Q: What chemical problem does this site on an Imm26 family immunity protein from Catellatospora pose for a 63-residue minibinder?

Target sequence: MRVPLGDGRFAYGRQLWSVDAEFYDHVETTQQPIGLLELVDKPVAFTVWVSNRCFQRNGRWTLLDTVPLLEREQLRFDVKFQQDVTGGPLTVVARSCAPSVFSKRSATAEECWDLERAAVWSPEHVEDRLRDHFDGRPSRWVESLRPRLRSGVSP

Starting binder: QEMIYQFNGLSKKKAKKILKEFAKHKKDKPGIFSKLKKAFKKIDKIDDENELEEFLIQFLIYN

Co-folded model of the target and the binder:
């Protein structure tokens, strides 16, 4: 996938079989195709569940081509955390290559701090996150989704 | 308006809440109402919490 950032830059992501999309630490100012095998070898900036609306007719994101998953990519686990929006207990959930739950366990805020929250993102929020990433600043959406430390007490 | 849909230990009640929030933002799309009606019925038939999460994640991604 090629993702226009709205400021003349283009970022890139790949839809995985685990319902995840990974987005690469790579940005360009041209629309000319990068080699797809080179692209999927770039470092991953983040991996999220994202709505596919932008791939559909008249979407802003461009589908490039299919790059088959390697065996090592098929063996990866998707690890995200869950917590009520008001705070409280944290759960870490690992999912296998098919979007099947492999394990669930209780966790601490420290364990979850740098994990993705189990959430479905919109394409617009992913674009915002990508802009912040390549500008070297924290994502406001990532910060809003961090584990709640102080809201475990009911007001 | 666009949303980030969080999962926080899914029950049938919580799954229906997420689906109602989704419906609130999608009510103007043709054909979505039939898909939503089927999704509400499906949620009532899924007893396994993990299967319920899997269904809802896929529904939100592909609709």
């Amino acid at each position: 996938m090629r993702v226009p950032l709205g400021d003349g830059r283009f970022a890139y992501g790949r839809q995985l079989w685990s319902v995840d999309a990974e987005f690469y630490d790579h940005v360009e100012t041209t629309q000319q195709p990068i080699g797809l095998l080179e692209l999927v070898d770039k470092p991953v900036a983040f991996t999220v569940w994202v709505s596919n609306r932008c791939f559909q007719r008249n979407g802003r994101w461009t589908l490039l081509d299919t790059v088959p998953l390697l065996e090592r990519e098929q063996l990866r686990f998707d690890v995200k955390f869950q917590q009520d929006v008001t705070g409280g207990p944290l759960t870490v959930v690992a999912r296998s290559c098919a979007p099947s739950v492999f394990s669930k366990r209780s966790a601490t805020a420290e364990e979850c701090w740098d994990l993705e929250r189990a959430a479905v993102w919109s394409p617009e929020h992913v674009e915002d996150r990508l802009r912040d990433h390549f500008d070297g600043r924290p994502s406001r959406w990532v910060e809003s989704l961090r584990p709640r430390l102080r809201s475990g007490v009911s007001p | 308006q666009e949303m980030i849909y969080q999962f926080n230990g899914l029950s049938k009640k919580k799954a229906k809440k997420i689906l109602k929030e989704f419906a609130k933002h999608k009510k103007d799309k043709p054909g979505i109402f039939s898909k939503l009606k089927k999704a509400f019925k499906k949620i009532d038939k899924i007893d396994d919490e993990n299967e319920l999460e899997e269904f809802l994640i896929q529904f939100l991604i592909y609709n």

A: The binder must cover greasy side chains, satisfy exposed backbone and accommodate positive charges. Its N-terminal loop lies along the target's Ala118 to Trp121, while its third helix covers the target's Val19 and Trp49 and reaches Arg95 and Lys104. Every structure and binding outcome here is computed, not measured. Each variant is compared with the template, the best design so far.

Q: Is F7I predicted to strengthen or weaken the complex?

A: Strengthen it, so this variant becomes the template. The binder's loop residue Phe7 touches the target's Trp49, Ala118, Ala119 and Val120. Isoleucine keeps Trp49 and Ala118, including the backbone hydrogen bond to Ala118, while binder Asn8 loses its hydrogen bond to target Asp84. Fewer contacts do not explain a gain, though a compact, branched side chain may suit the extended backbone.

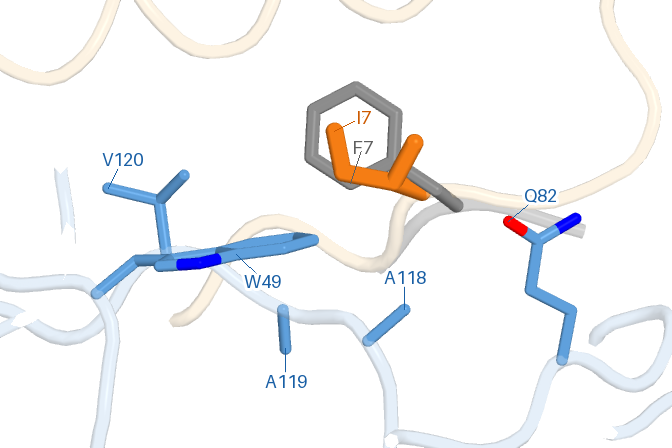
F7I near target Trp49, Ala118 and Val120, with the old side chain gray, the new one orange and target residues blue. Only one of the repeated predictions is pictured each time, with dashes for its possible hydrogen bonds; the text follows the consensus of the predictions, so the two can differ.

Q: How does I4W look for binding?

A: Very poor; predicted binding deteriorates sharply. Tryptophan meets the same target residues as the loop's Ile4: Trp121, His125, Trp141 and Leu145. However, binder Gln6 loses its packing against Leu145, and Ile7 against Ala118, suggesting that the bulky ring displaces the loop.

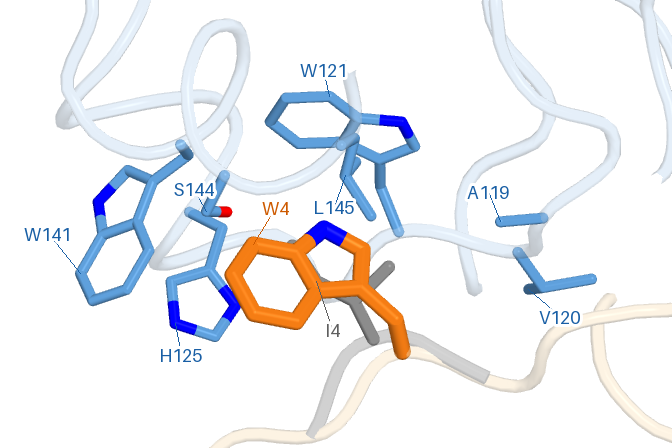
I4W among target Trp121, His125, Trp141 and Leu145.

Q: Tell me what Y5F does to affinity.

A: It leaves predicted affinity about unchanged, and the template stays. Either residue hydrogen-bonds to target Val120 through its backbone, so the hydroxyl seems dispensable. Binder Tyr62 gains contact with target Ser18, without evident benefit.

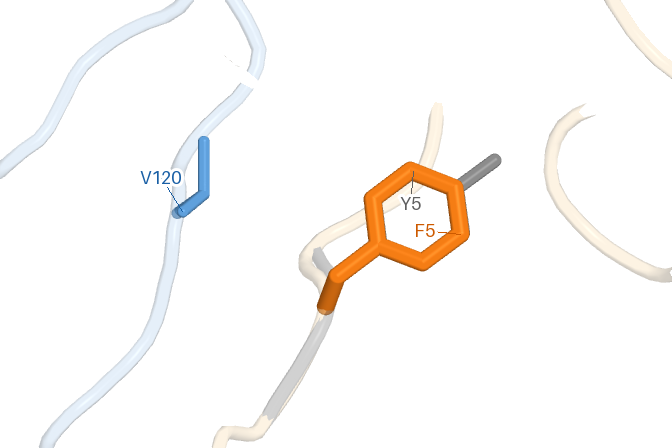
Y5F beside target Val120.

Q: Relative to the template, is the Q1G, Q6N, I61A variant a tighter or looser binder?

A: Looser, by prediction. Binder position 1 has no steady contact either way. The shorter Asn6 gives up Gln6's hydrogen bond to target Arg117 and its contact with Leu145, touching Val85 instead. In the third helix, Ala61 keeps target Val19 and gains a backbone hydrogen bond to Ser51, but loses Trp49, Val50 and Val120. Either shortening could be responsible.

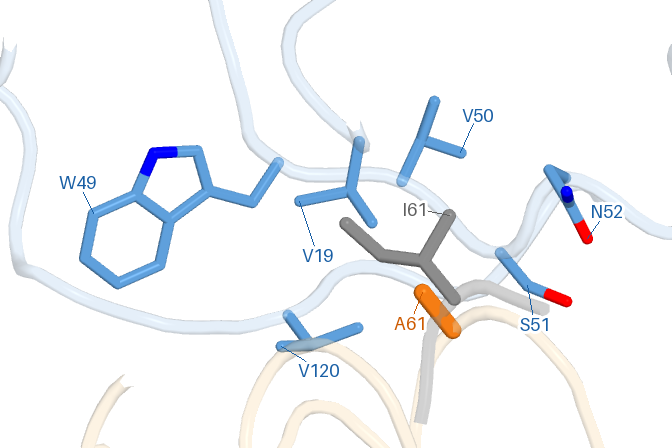
I61A near target Val19, Trp49, Val50 and Val120.

Q: Is N50D deleterious to binding?

A: Yes, it is predicted to be. Asn50, in the binder's third helix, hydrogen-bonds to target Lys104 and touches Val101. Aspartate forms a salt bridge with that lysine and touches Phe102 instead. Binder Glu49 and Glu53 already pair with Lys104 in the starting design, so another acid may simply crowd negative charge together.

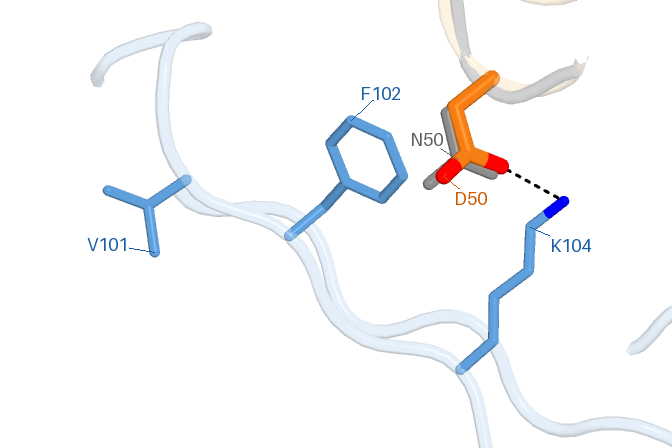
N50D with target Val101, Phe102 and Lys104.

Q: Is the M3Q variant predicted to bind more strongly?

A: No, far more weakly, and it has no reliable placement on the target. The binder's Met3 only grazes target Val120, Trp121, Ser122 and His125, so its contacts do not explain so large an effect.

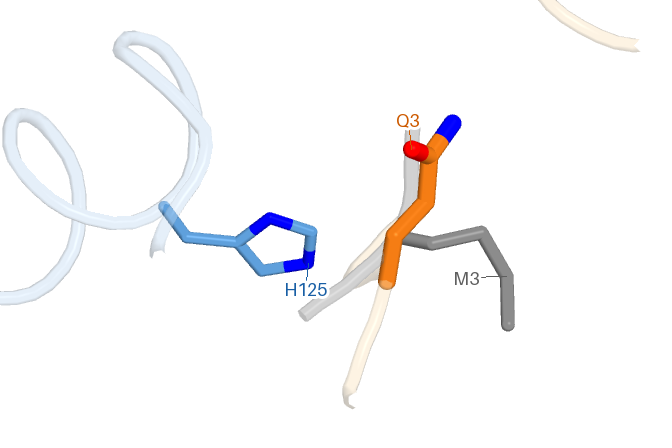
M3Q near target His125, with the variant laid onto the earlier design's pose.

Q: Do K26R and K29D together strengthen or weaken the complex?

A: They strengthen the modelled complex, and both enter the template. The binder's loop residue Lys26 merely sits near the like charge of target Arg53. Arginine still faces that charge, but its flat guanidinium group allows close contact, and it now lies against Arg53 and hydrogen-bonds to Ser51. Position 29 has no steady contact before or after, although an acid might ease repulsion from this basic region. Neither mutation can be credited alone.

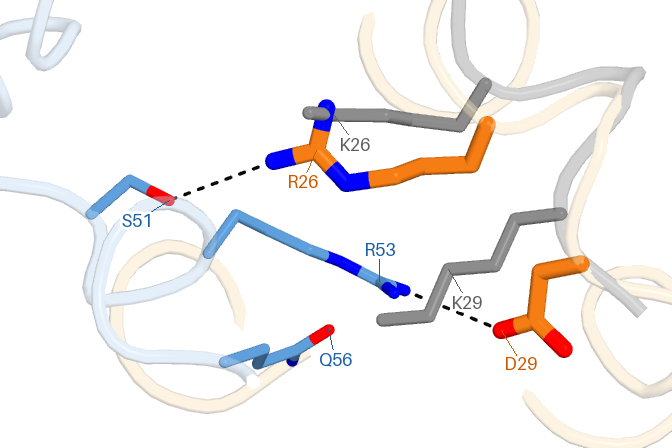
K26R and K29D with target Ser51, Arg53 and Gln56.

Q: How does the combination of Q6R, E53D and L60M look?

A: Very poor; predicted binding falls steeply, with no dependable docking arrangement. In the template, Gln6 hydrogen-bonds to target Arg117, Glu53 engages target Gln82 and Lys104, and Leu60 covers target Val120. Arginine might repel Arg117, and aspartate might fall short of its partners, but the effects cannot be separated.

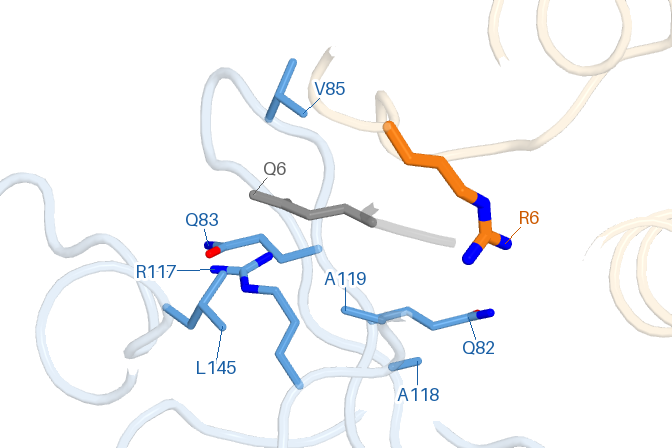
Q6R near target Arg117 and Leu145, with the variant laid onto the earlier design's pose.

Q: Tell me what I61A does to affinity on its own.

A: It lowers predicted affinity. Alanine retains target Val19 and the backbone bond to Asn52, and adds one to Ser51, but no longer reaches Val50. Elsewhere, the salt bridge to target Arg95 passes from binder Glu54 to Glu53. This hydrophobic patch apparently needs more side chain than a methyl group.

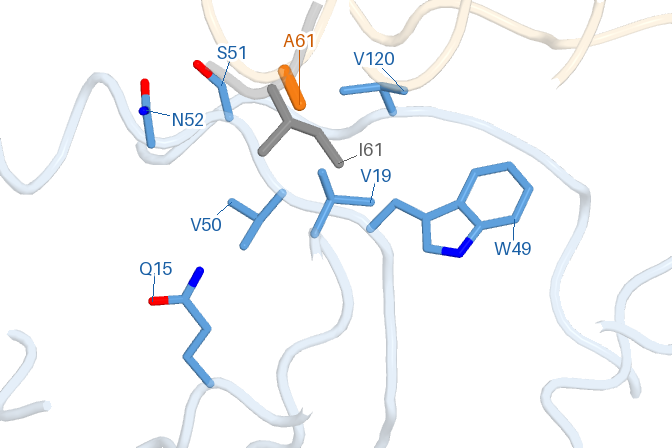
I61A with target Val19, Val50, Ser51 and Asn52.

Q: Is the E2G, N50Q, Y62R variant tighter or looser than the template?

A: It is expected to be looser. Gly2 only brushes target Ser122, which Glu2 rests against, although binder Met3 gains backbone bonding there. Gln50 trades the hydrogen bond to target Lys104 for contact with Phe102. At the end of the third helix, Arg62 loses Tyr62's hydrogen bond to the backbone of target Ser18. Any of these losses could contribute.

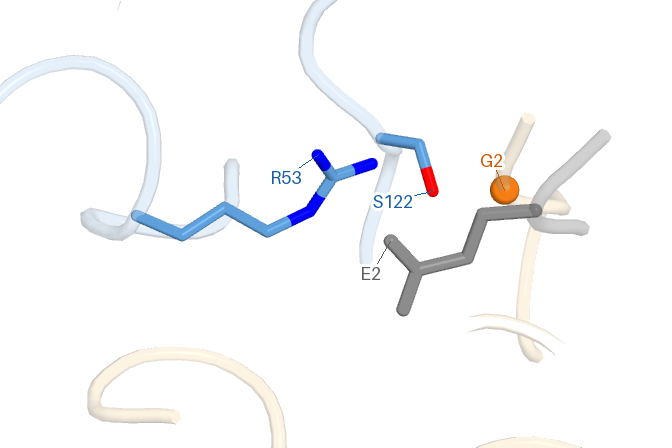
E2G near target Arg53 and Ser122.

Q: Is Q6D combined with L60P deleterious?

A: Yes, severely so in the prediction, which finds no convincing bound position. Aspartate could complement target Arg117 in charge, but is shorter than Gln6, which also reaches Leu145. Proline replaces the leucine covering target Val120 and, lacking a backbone NH, may distort the third helix. Their shares are unknown.

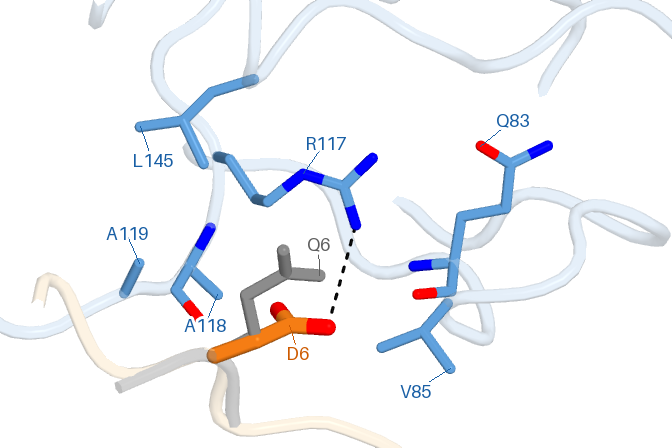
Q6D near target Val85, Arg117 and Leu145.

Q: Is the E53A variant predicted to bind more strongly?

A: No, more weakly. Glu53, in the binder's third helix, hydrogen-bonds to target Gln82 and forms a salt bridge with Lys104. Alanine offers only contact with Phe102, and binder Asn50 also loses its bond to Lys104. The carboxylate probably organizes this polar cluster.

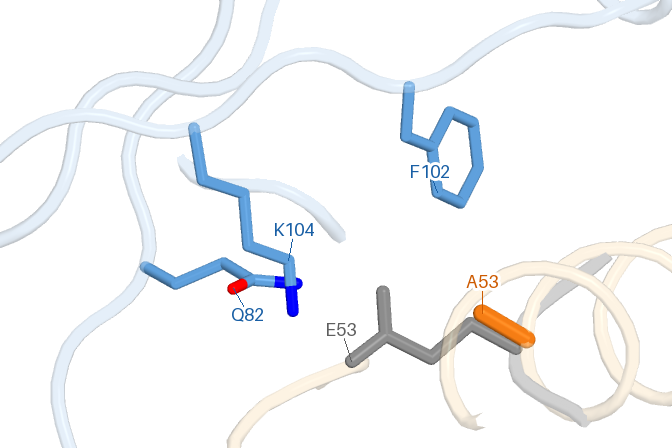
E53A with target Gln82, Phe102 and Lys104.

Q: Do Y5L, I61L and Y62E strengthen or weaken the complex?

A: They weaken it greatly in the model. Leu5 keeps the backbone bond to target Val120. Leu61 keeps target Val19 and Val50 and adds Trp49, whereas Glu62 loses the bond to Ser18 and scarcely meets Asn52. That loss may contribute, but the contacts do not account for the size of the drop.

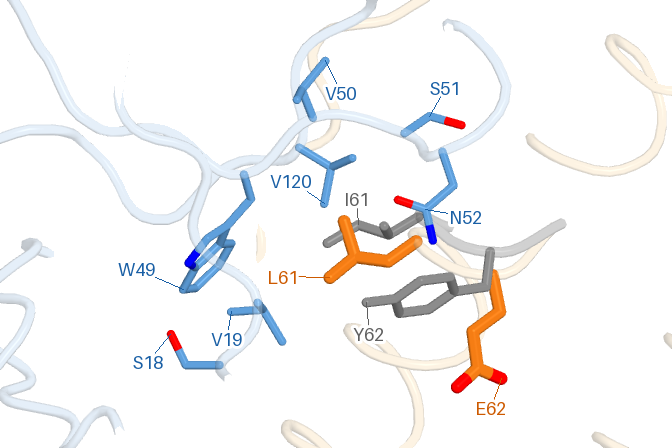
I61L and Y62E near target Ser18, Val19, Trp49 and Asn52.

Q: How does Y5F with Y62D look for binding?

A: Poor; predicted binding deteriorates. Phe5 preserves the backbone pairing, but Asp62 loses the hydrogen bond to target Ser18. Binder Asp28 gains a salt bridge to target Arg53, while the links from Asn50 to target Lys104 and Glu54 to target Arg95 disappear. Since Y5F alone is neutral on an earlier template, losing Tyr62 is the likelier cause.

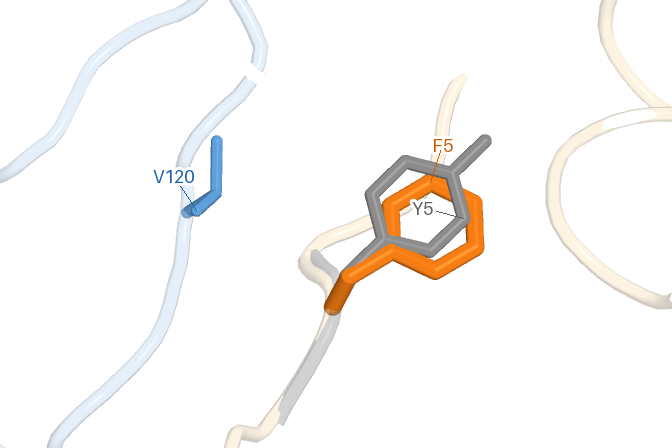
Y5F next to target Val120.

Q: Tell me what E2N, Y5F and L60M do to affinity.

A: They raise predicted affinity, and all three join the template. Asn2 keeps contact with target Ser122 and adds a hydrogen bond to Glu124, plausibly because a neutral amide suits an acidic neighbor better than glutamate does. Phe5 and Met60 retain their predecessors' contacts with target Val120. Binder Ile7 now touches Val120 too, and Arg26 gains the backbone of target Ser51, although Ile61 loses its backbone bond to target Asn52. Asn2 offers the clearest explanation, but it is not tested alone.

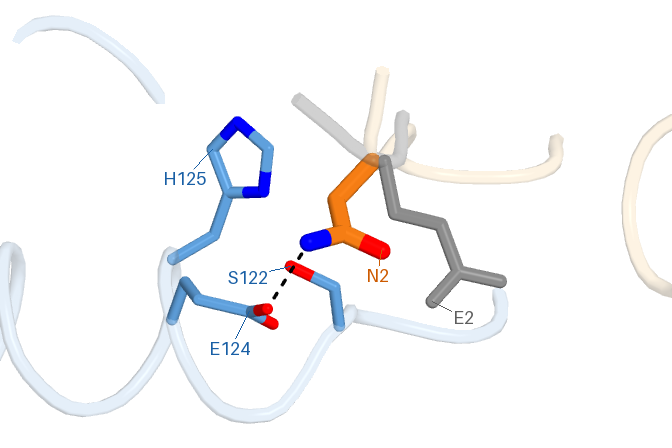
E2N with target Ser122, Glu124 and His125.

Q: Relative to this template, is the D29N variant tighter or looser?

A: Looser, according to the prediction. The binder's loop residue Asp29 only skims target Arg57. Asparagine touches target Cys54, but binder Arg26 loses its hydrogen bonds to Ser51, and Ile7 loses Val120. The negative charge may help position this loop beside the target's arginines.

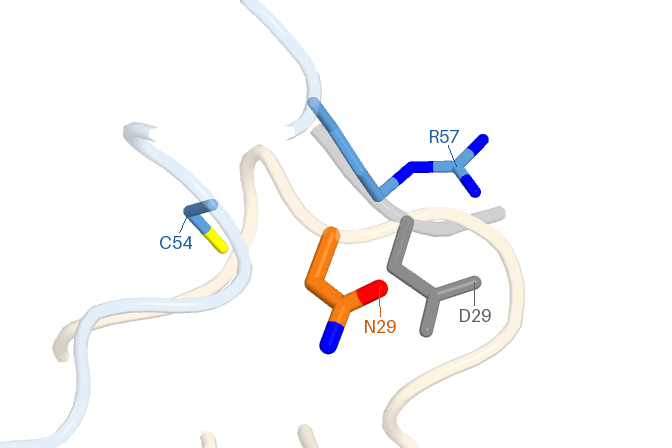
D29N near target Cys54 and Arg57.

Q: Is D29Q with N63D deleterious?

A: Yes, modelled binding weakens. Gln29 gains a hydrogen bond to target Arg57, but the binder's terminal Asp63 loses the backbone bond that Asn63 makes there. Binder Glu54 also loses its salt bridge to target Arg95. The result fits a preference for charge at position 29, though either mutation could be responsible.

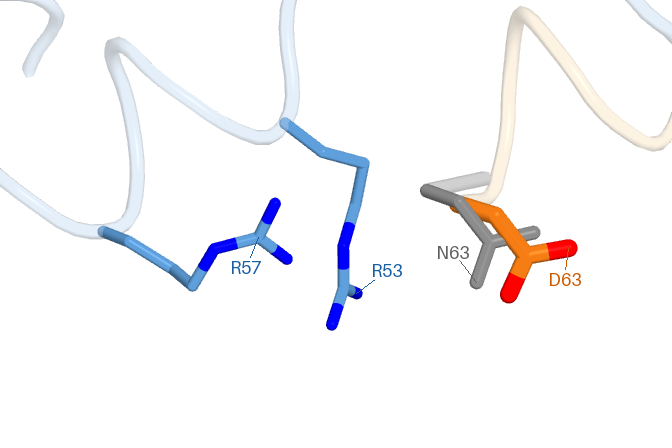
N63D near target Arg53 and Arg57.

Q: Which design is best overall?

A: The one carrying E2N, Y5F, F7I, K26R, K29D and L60M. It is predicted to bind far better than the starting design, with a confidently modelled interface.

Final binder: QNMIFQINGLSKKKAKKILKEFAKHRKDDPGIFSKLKKAFKKIDKIDDENELEEFLIQFMIYN

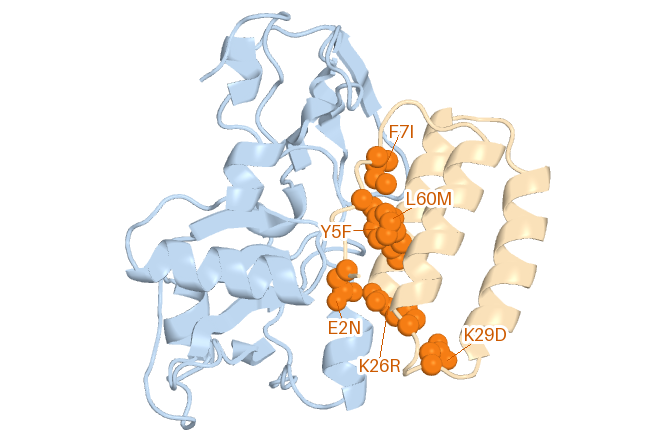
The final complex, with the target pale blue, the binder pale orange and side chains that differ from the start as orange spheres.

Q: What does this target want from a binder?

A: In the N-terminal loop, the predictions favor isoleucines at positions 4 and 7, with backbone pairing to target Ala118 and Val120. They favor keeping Met3 and, less certainly, Gln6 against target Arg117 and a neutral amide at position 2 beside target Glu124.

In the third helix, they favor a substantial hydrophobic side chain such as Ile61 over target Val19 and Val50, leucine or methionine at 60, and Asn50 and Glu53 facing target Lys104. Tyr62 appears worth keeping for its bond to target Ser18. Near the target's Ser51 and Arg57, they favor Arg26 together with Asp29.

They disfavor tryptophan at position 4, glutamine at 3, aspartate at 50, alanine at 53 or 61, and removing the charge at 29. Proline at 60 and charged residues at 6 or 62 also look risky, though these appear only alongside other mutations.